The target was an uncharacterized 9.1 kDa protein from Carnobacterium maltaromaticum, encoded in the 3' region of the BM1 immunity protein gene. Its site comprised a largely helical surface and the neighbouring C-terminal loop.

Target sequence: MATITDLLNDLKIDLGNESLQNVLENYLEELEQANAAVPIILGRMNIDISTAIRKDGVTLSEIQSKKLKELISISYIKYGY

Starting nanobody (VHH) binder: EVQLVESGGGVVQPGGSLRLSCAASGFLSDTVLMSWVRQAPGKGPEWVSWINLVLDFEFYADSVKGRFTISRDNSKNTLYLQMNSLRPEDTALYYCARDGSDRYGRYFEYSSQGTLVTVSS

Predicted complex (target, then binder):
């Protein structure tokens, strides 16, 4: 949880795309409220992040890409989804 | 609607290799995630590899890391799993899956039949 929120906050600050920043902020809030199981939240988050990147043609730096891959890997590896 | 058809299974000896294919018979433009899932006799499903199609990120379960490689060919709408250094515990029915999403949450759509991999001496 703390690692997930740290990565989300780092990515939110580093990204220059407003739509993607809003997606990250919304999921940070949902994770803090704990209204649903973490694997369900992370699954939706990963799809919405990817969808926003595709829609807006976002280009990630190597640093941003590494952080995003780390975030996504937590949901796939730790939670199996 | 997308249909997933997998192939490439068979019987191999330990240490052998196989390449599985998963052909999609529909348009994948809305798909974010594809994966390989296996189910050994008497066990539940185990996700072994994932690929994020938007970001080209590849992920592996620890049990197959370094031995299996996921890849895709967008021109053929086909997902691959290259399996090397196969072990008897890799024996399973292998399915490919894609991530479907809706307002109620995330779900996977599985291929209908699976392809059987048997690793035995």

Residues are numbered sequentially along each chain, not by an antibody scheme. Each mutant was built on and compared with the parent sequence, meaning the best design so far. All structures and binding effects were computed, and confirming them would take experiments.

## Mutant 1

The predicted effect of Thr31Tyr was that binding became neither stronger nor weaker. Binder Thr31 had hydrogen-bonded through its backbone to target Arg54, which the tyrosine only grazed. New contacts elsewhere may have offset the loss, and the swap was not kept.

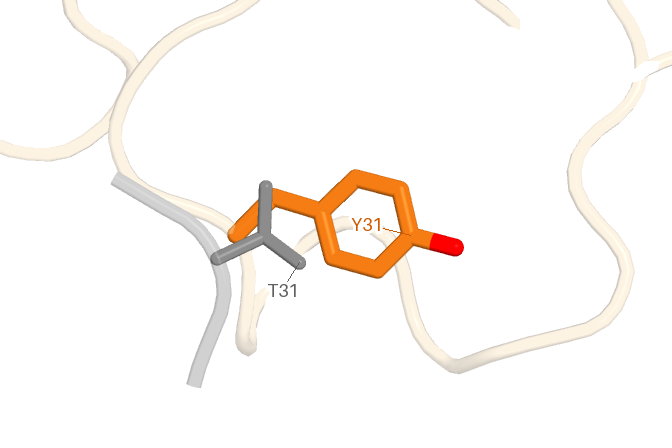
Thr31Tyr, with the old side chain gray and the new one orange; target residues, blue in close-ups, are too distant to appear. Each close-up shows one of several predicted models, with close polar atoms joined by dashes; the discussion ignores those that don't recur across predictions.

## Mutant 2

Following Val32Tyr and Phe59Trp, predicted binding was greatly reduced. Binder Val32 had rested against target Ile47 and Ser50, and binder Phe59 against target Lys69, Ile72, Ser73 and Tyr76. The mutant could not be placed reliably and was discarded. Either larger side chain may have crowded the interface.

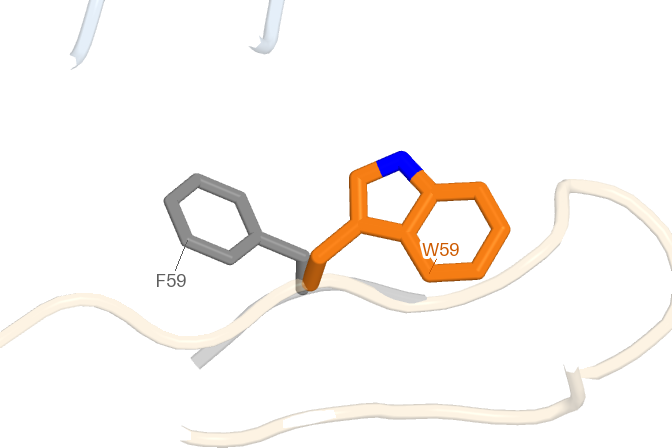
Phe59Trp, with the old binder overlaid on the new pose and no target residue within range.

## Mutant 3

Once Arg106Tyr was introduced, the nanobody was predicted to be a tighter binder. Arginine had contacted target Gly43 and Tyr81, whereas tyrosine lay against target Arg44 and Ile47 and hydrogen-bonded to Asp48. A neutral ring plausibly suited the surroundings of target Arg44 better than another positive charge. This became the parent sequence.

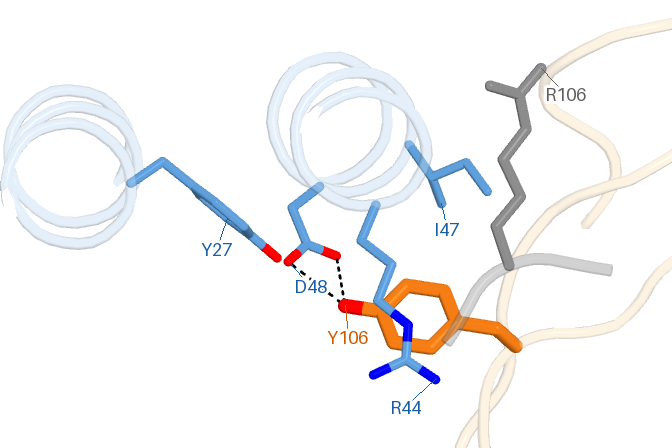
Arg106Tyr near target Arg44, Ile47 and Asp48, with the old binder overlaid on the new pose.

## Mutant 4

With Thr31Trp and Glu58Tyr, predicted binding held. Binder residue 31 kept its backbone hydrogen bond to target Arg54, and binder residue 58 still only brushed target Lys69. Neither ring found substantial packing, and neither was retained.

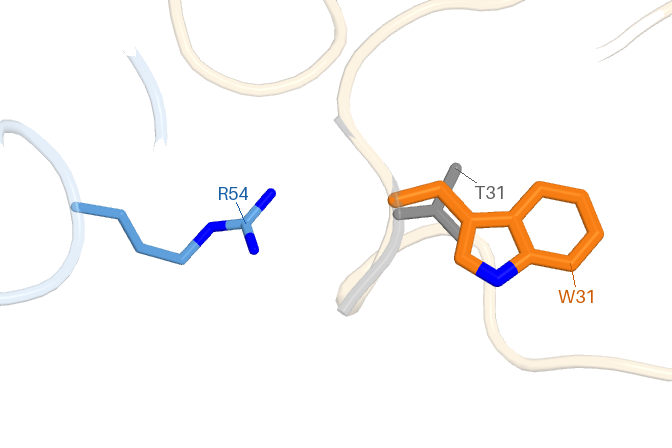
Thr31Trp beside target Arg54.

## Mutant 5

The computed result for Leu55Met and Phe59Tyr was weaker binding. Methionine kept leucine's contacts with target Ile53 and Leu68 and added Ser50. Tyrosine stayed on target Ile72 and Ser73 but exchanged Lys69 and Tyr76 for Ile77. Either methionine's flexibility or the added hydroxyl may have been costly, and both swaps were dropped.

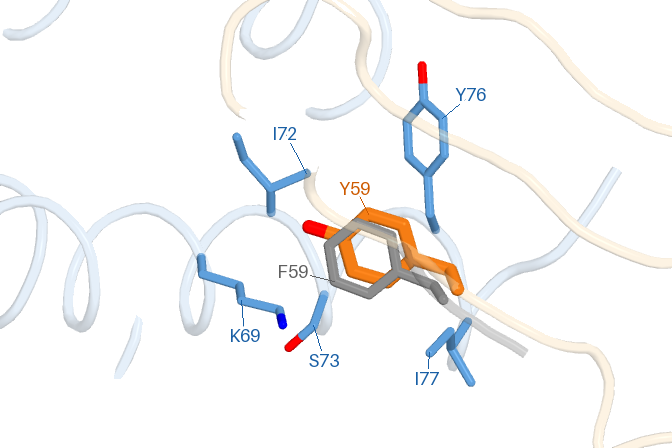
Phe59Tyr among target Lys69, Ile72, Ser73, Tyr76 and Ile77.

## Mutant 6

The expected effect of Leu33Val and Asp99Ile was much stronger binding. Leucine had touched target Tyr76 and Tyr81, and aspartate had hydrogen-bonded to the latter. The binder shifted, setting valine against target Ile47 with isoleucine just reaching it. Binder Asn52 gained a hydrogen bond to target Asn46, while binder Tyr106 left target Arg44, Ile47 and Asp48. Less bulk and less charge may have allowed better seating, although the swaps were not tested separately. Both were carried forward.

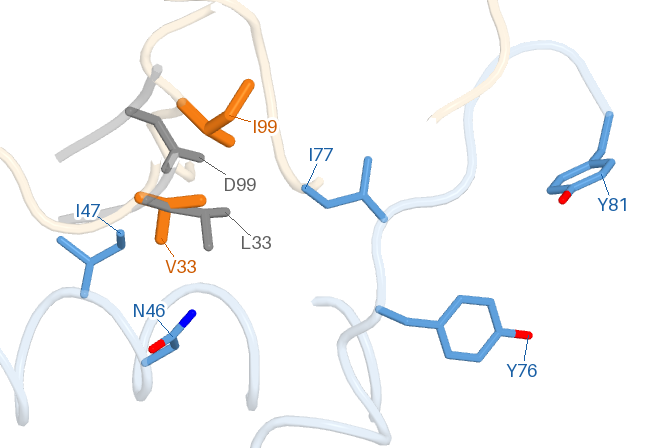
Leu33Val and Asp99Ile with target Asn46, Ile47, Tyr76, Ile77 and Tyr81.

## Mutant 7

Following Ser101Ile, modelled binding was reduced. Serine's hydrogen bond to the backbone of target Arg44 gave way to packing against target Ile40, Gly43 and Arg44. Binder Tyr106 lost contact with target Gly43 and its hydrogen bond to Asn46, suggesting that isoleucine crowded it. Serine was retained.

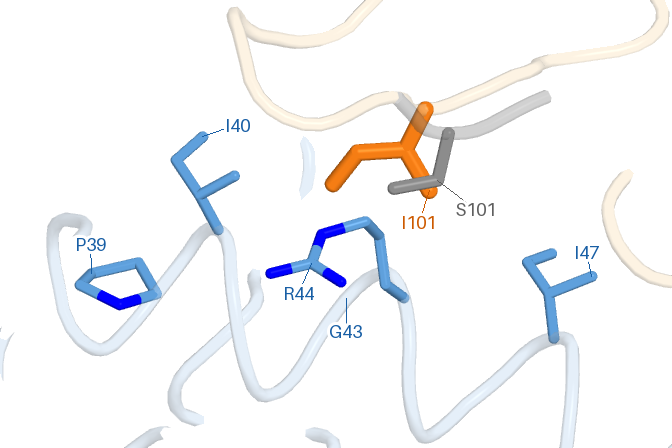
Ser101Ile near target Ile40, Gly43 and Arg44.

## Mutant 8

Once Ser101Pro was introduced, the nanobody was predicted to bind about as tightly as before. Proline also gave up the hydrogen bond to target Arg44 but met target Ile47, while binder Val33 and Ser35 reached target Tyr79. That bond therefore appeared replaceable. The parent sequence stood.

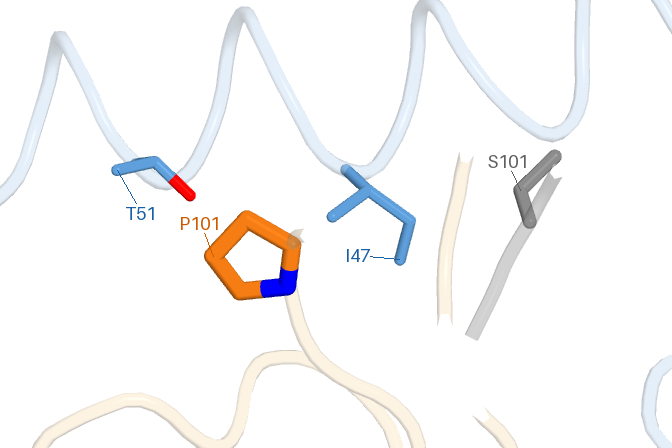
Ser101Pro near target Ile47 and Thr51, with the old binder overlaid on the new pose.

## Mutant 9

With Ile99Tyr and Arg103Ser, predicted binding worsened sharply. Binder residue 99 moved from the edge of target Ile47 onto Tyr81, and binder residue 103 lost its faint contact with target Ile40 and Arg44. The binder shifted, perhaps to accommodate the ring, losing hydrogen bonds to target Arg44, Asn46 and Arg54. Neither swap was kept.

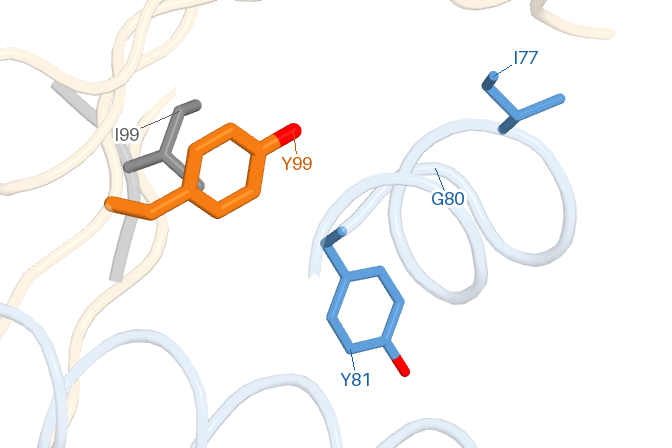
Ile99Tyr with target Ile77, Gly80 and Tyr81.

## Mutant 10

For Val54Ile and Asp102Gly, the computed outcome was weaker binding. Binder residue 54 kept target Ser50 and Arg54 but lost Ile53, and binder Thr31 lost its bond to target Arg54. Glycine, like aspartate, only skimmed target Ile40 and Arg44. Poorer fit or a looser loop could explain the result, and the pair was dropped.

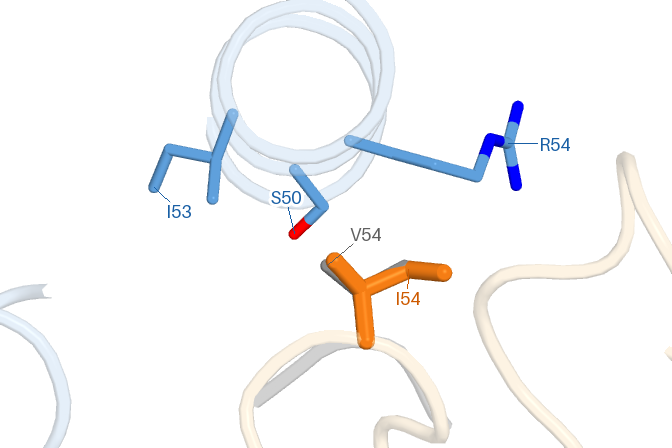
Val54Ile beside target Ser50, Ile53 and Arg54.

## Mutant 11

The predicted effect of Asn52Ser was far weaker binding. Asparagine had hydrogen-bonded to both target Asn46 and Ser50, and without it no dependable binding arrangement emerged. Serine was probably too short to bridge the two, and asparagine stayed.

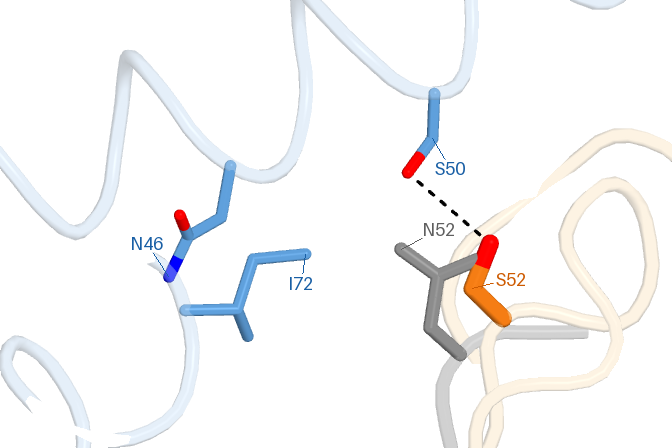
Asn52Ser with target Asn46, Ser50 and Ile72.

## Mutant 12

Following Val32Leu, computed binding was greatly reduced. Valine had touched target Ile47 and Ser50, but leucine kept only Ser50. Because leucine branches farther from the backbone, shape seemed to matter beyond hydrophobicity. The swap was rejected.

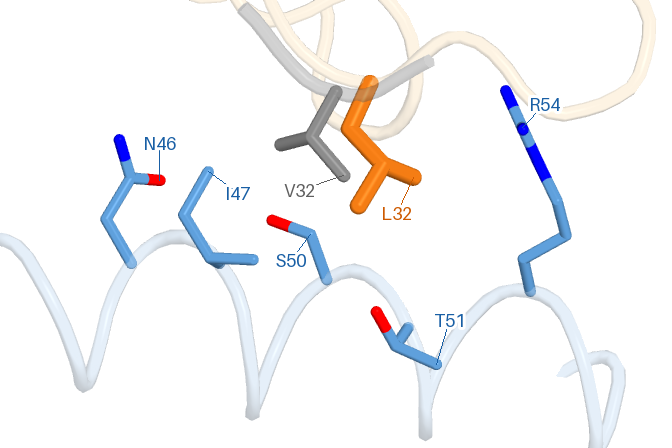
Val32Leu near target Ile47 and Ser50.

## Mutant 13

Once Val32Ile and Arg103Gln were introduced, the modelled binder was neither tighter nor weaker. Isoleucine, branched near the backbone like valine, preserved contact with target Ile47 and Ser50. Glutamine remained as peripheral to target Ile40 and Arg44 as arginine had been. The parent sequence was unchanged.

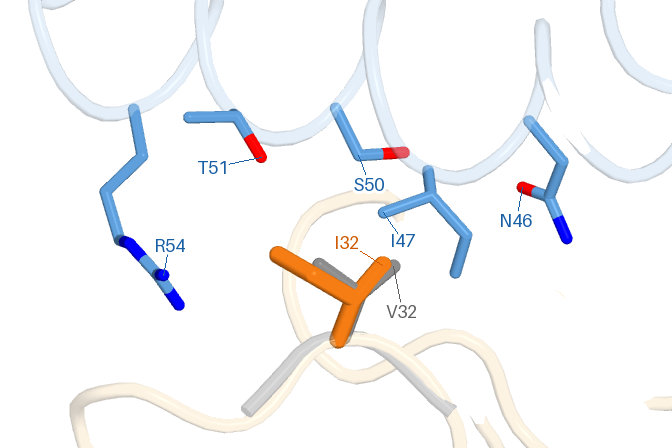
Val32Ile near target Ile47 and Ser50.

## Mutant 14

With Val33Tyr and Asp102Thr, predicted binding worsened greatly. Tyrosine kept valine's contact with target Ile47 and added Tyr79, while threonine lost aspartate's marginal contacts. The binder moved, possibly because of the ring's bulk, and its Asn52 no longer bonded to target Asn46. The mutant was discarded.

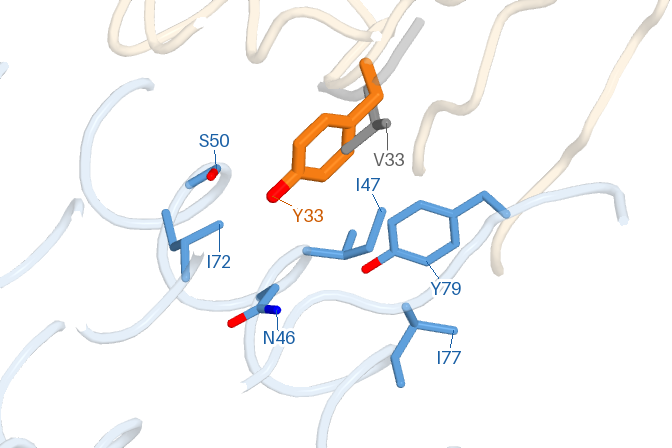
Val33Tyr near target Asn46, Ile47 and Tyr79.

## Mutant 15

The computed result for Ile99Asp and Tyr106Arg, both reversions, was far weaker binding. In a shifted pose, aspartate pressed against target Ile47, which isoleucine had only grazed, probably an unfavorable setting for a charge. Tyrosine had contacted target Gly43, Ser75 and Tyr76 and hydrogen-bonded to Asn46 and Ser75; arginine merely lay against target Gly43 and Arg44. Neither reversion was kept.

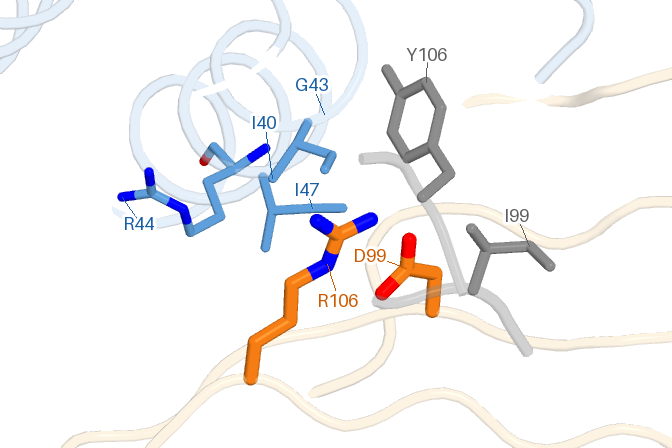
Ile99Asp and Tyr106Arg near target Gly43, Arg44 and Ile47, with the old binder overlaid on the new pose.

## Mutant 16

The expected effect of Asn52Gln was weaker binding. Glutamine preserved both hydrogen bonds, to target Asn46 and Ser50, so these did not explain the decline. Its extra length may have disturbed nearby packing, as binder Leu55 moved from target Leu68 to Leu60. Asparagine was retained.

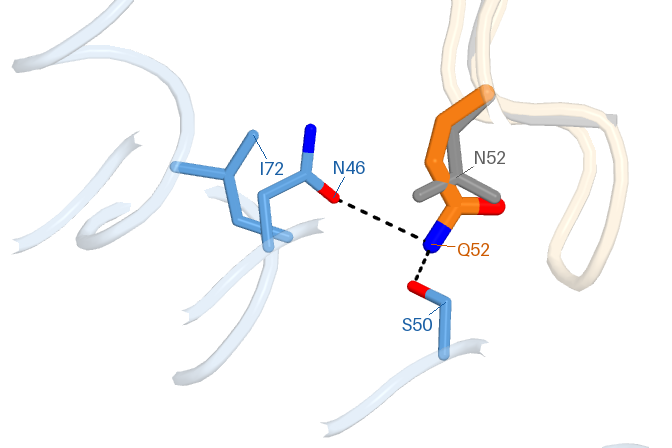
Asn52Gln with target Asn46, Ser50 and Ile72.

## Mutant 17

Following Ser29Asp and Asp102Tyr, predicted binding was severely reduced. Binder residue 29 kept its backbone bond to target Arg54, and binder residue 102 lost only glancing contacts, leaving no clear local explanation. Elsewhere, binder Asn52 lost its bond to target Asn46. Both swaps were dropped.

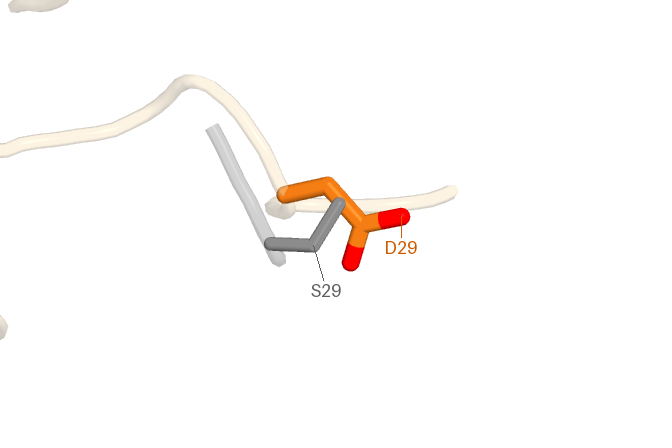
Ser29Asp, with no target residue near enough to show.

## Mutant 18

Once Ser101Val and Asp102Thr were introduced, the nanobody was predicted to be a slightly tighter binder. Valine traded serine's hydrogen bond for packing against target Gly43, Arg44, Ile47 and Tyr79. Threonine, like aspartate, only skimmed target Ile40 and Arg44. Binder Ser35 and Trp50 gained hydrogen bonds to the backbone of target Tyr79 and Ile77, respectively. These gains may have narrowly outweighed the losses, but neither swap could be credited alone. Both were kept.

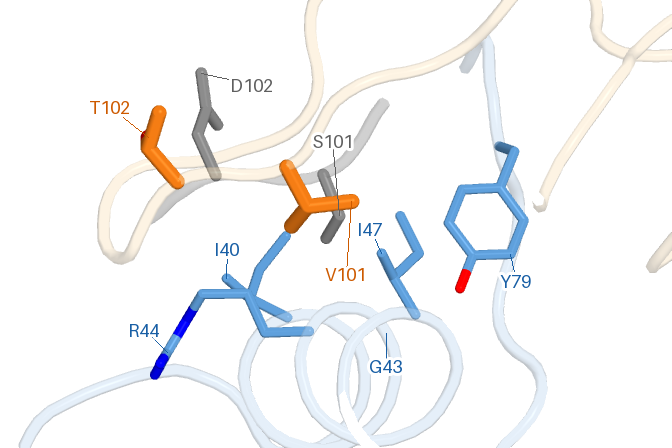
Ser101Val and Asp102Thr with target Ile40, Gly43, Arg44, Ile47 and Tyr79.

## Final design and target preferences

The best design carried Leu33Val, Asp99Ile, Ser101Val, Asp102Thr and Arg106Tyr. Its interface was confidently modelled, and its predicted binding far exceeded that of the starting nanobody.

Final sequence: EVQLVESGGGVVQPGGSLRLSCAASGFLSDTVVMSWVRQAPGKGPEWVSWINLVLDFEFYADSVKGRFTISRDNSKNTLYLQMNSLRPEDTALYYCARIGVTRYGYYFEYSSQGTLVTVSS

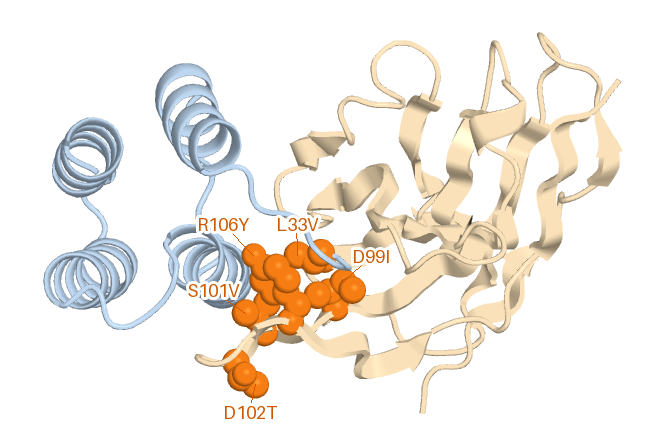
The final complex, with the target pale blue, the binder pale orange and the changed side chains as orange spheres.

The predictions favored compact, branched hydrophobic residues around target Ile47 and Tyr79: on the binder, valine or isoleucine at 32, valine at 33 and 101, and isoleucine at 99. Tyrosine was preferred to arginine at binder position 106. Binder Asn52, bridging target Asn46 and Ser50, outperformed both a shorter and a longer polar residue. Binder Val54, Leu55, Phe57 and Phe59 supplied nonpolar packing on the helices, while binder Trp47 and Trp50 met the C-terminal loop. Binder residues 29 to 31 held target Arg54 through their backbone, and larger side chains at 31 brought no gain.

The predictions disfavored leucine at binder position 32 and isoleucine at 101. They also argued against aromatic rings at 32, 33 and 99, a charge at 99 and enlargement of binder Phe59, although that evidence came only from paired swaps.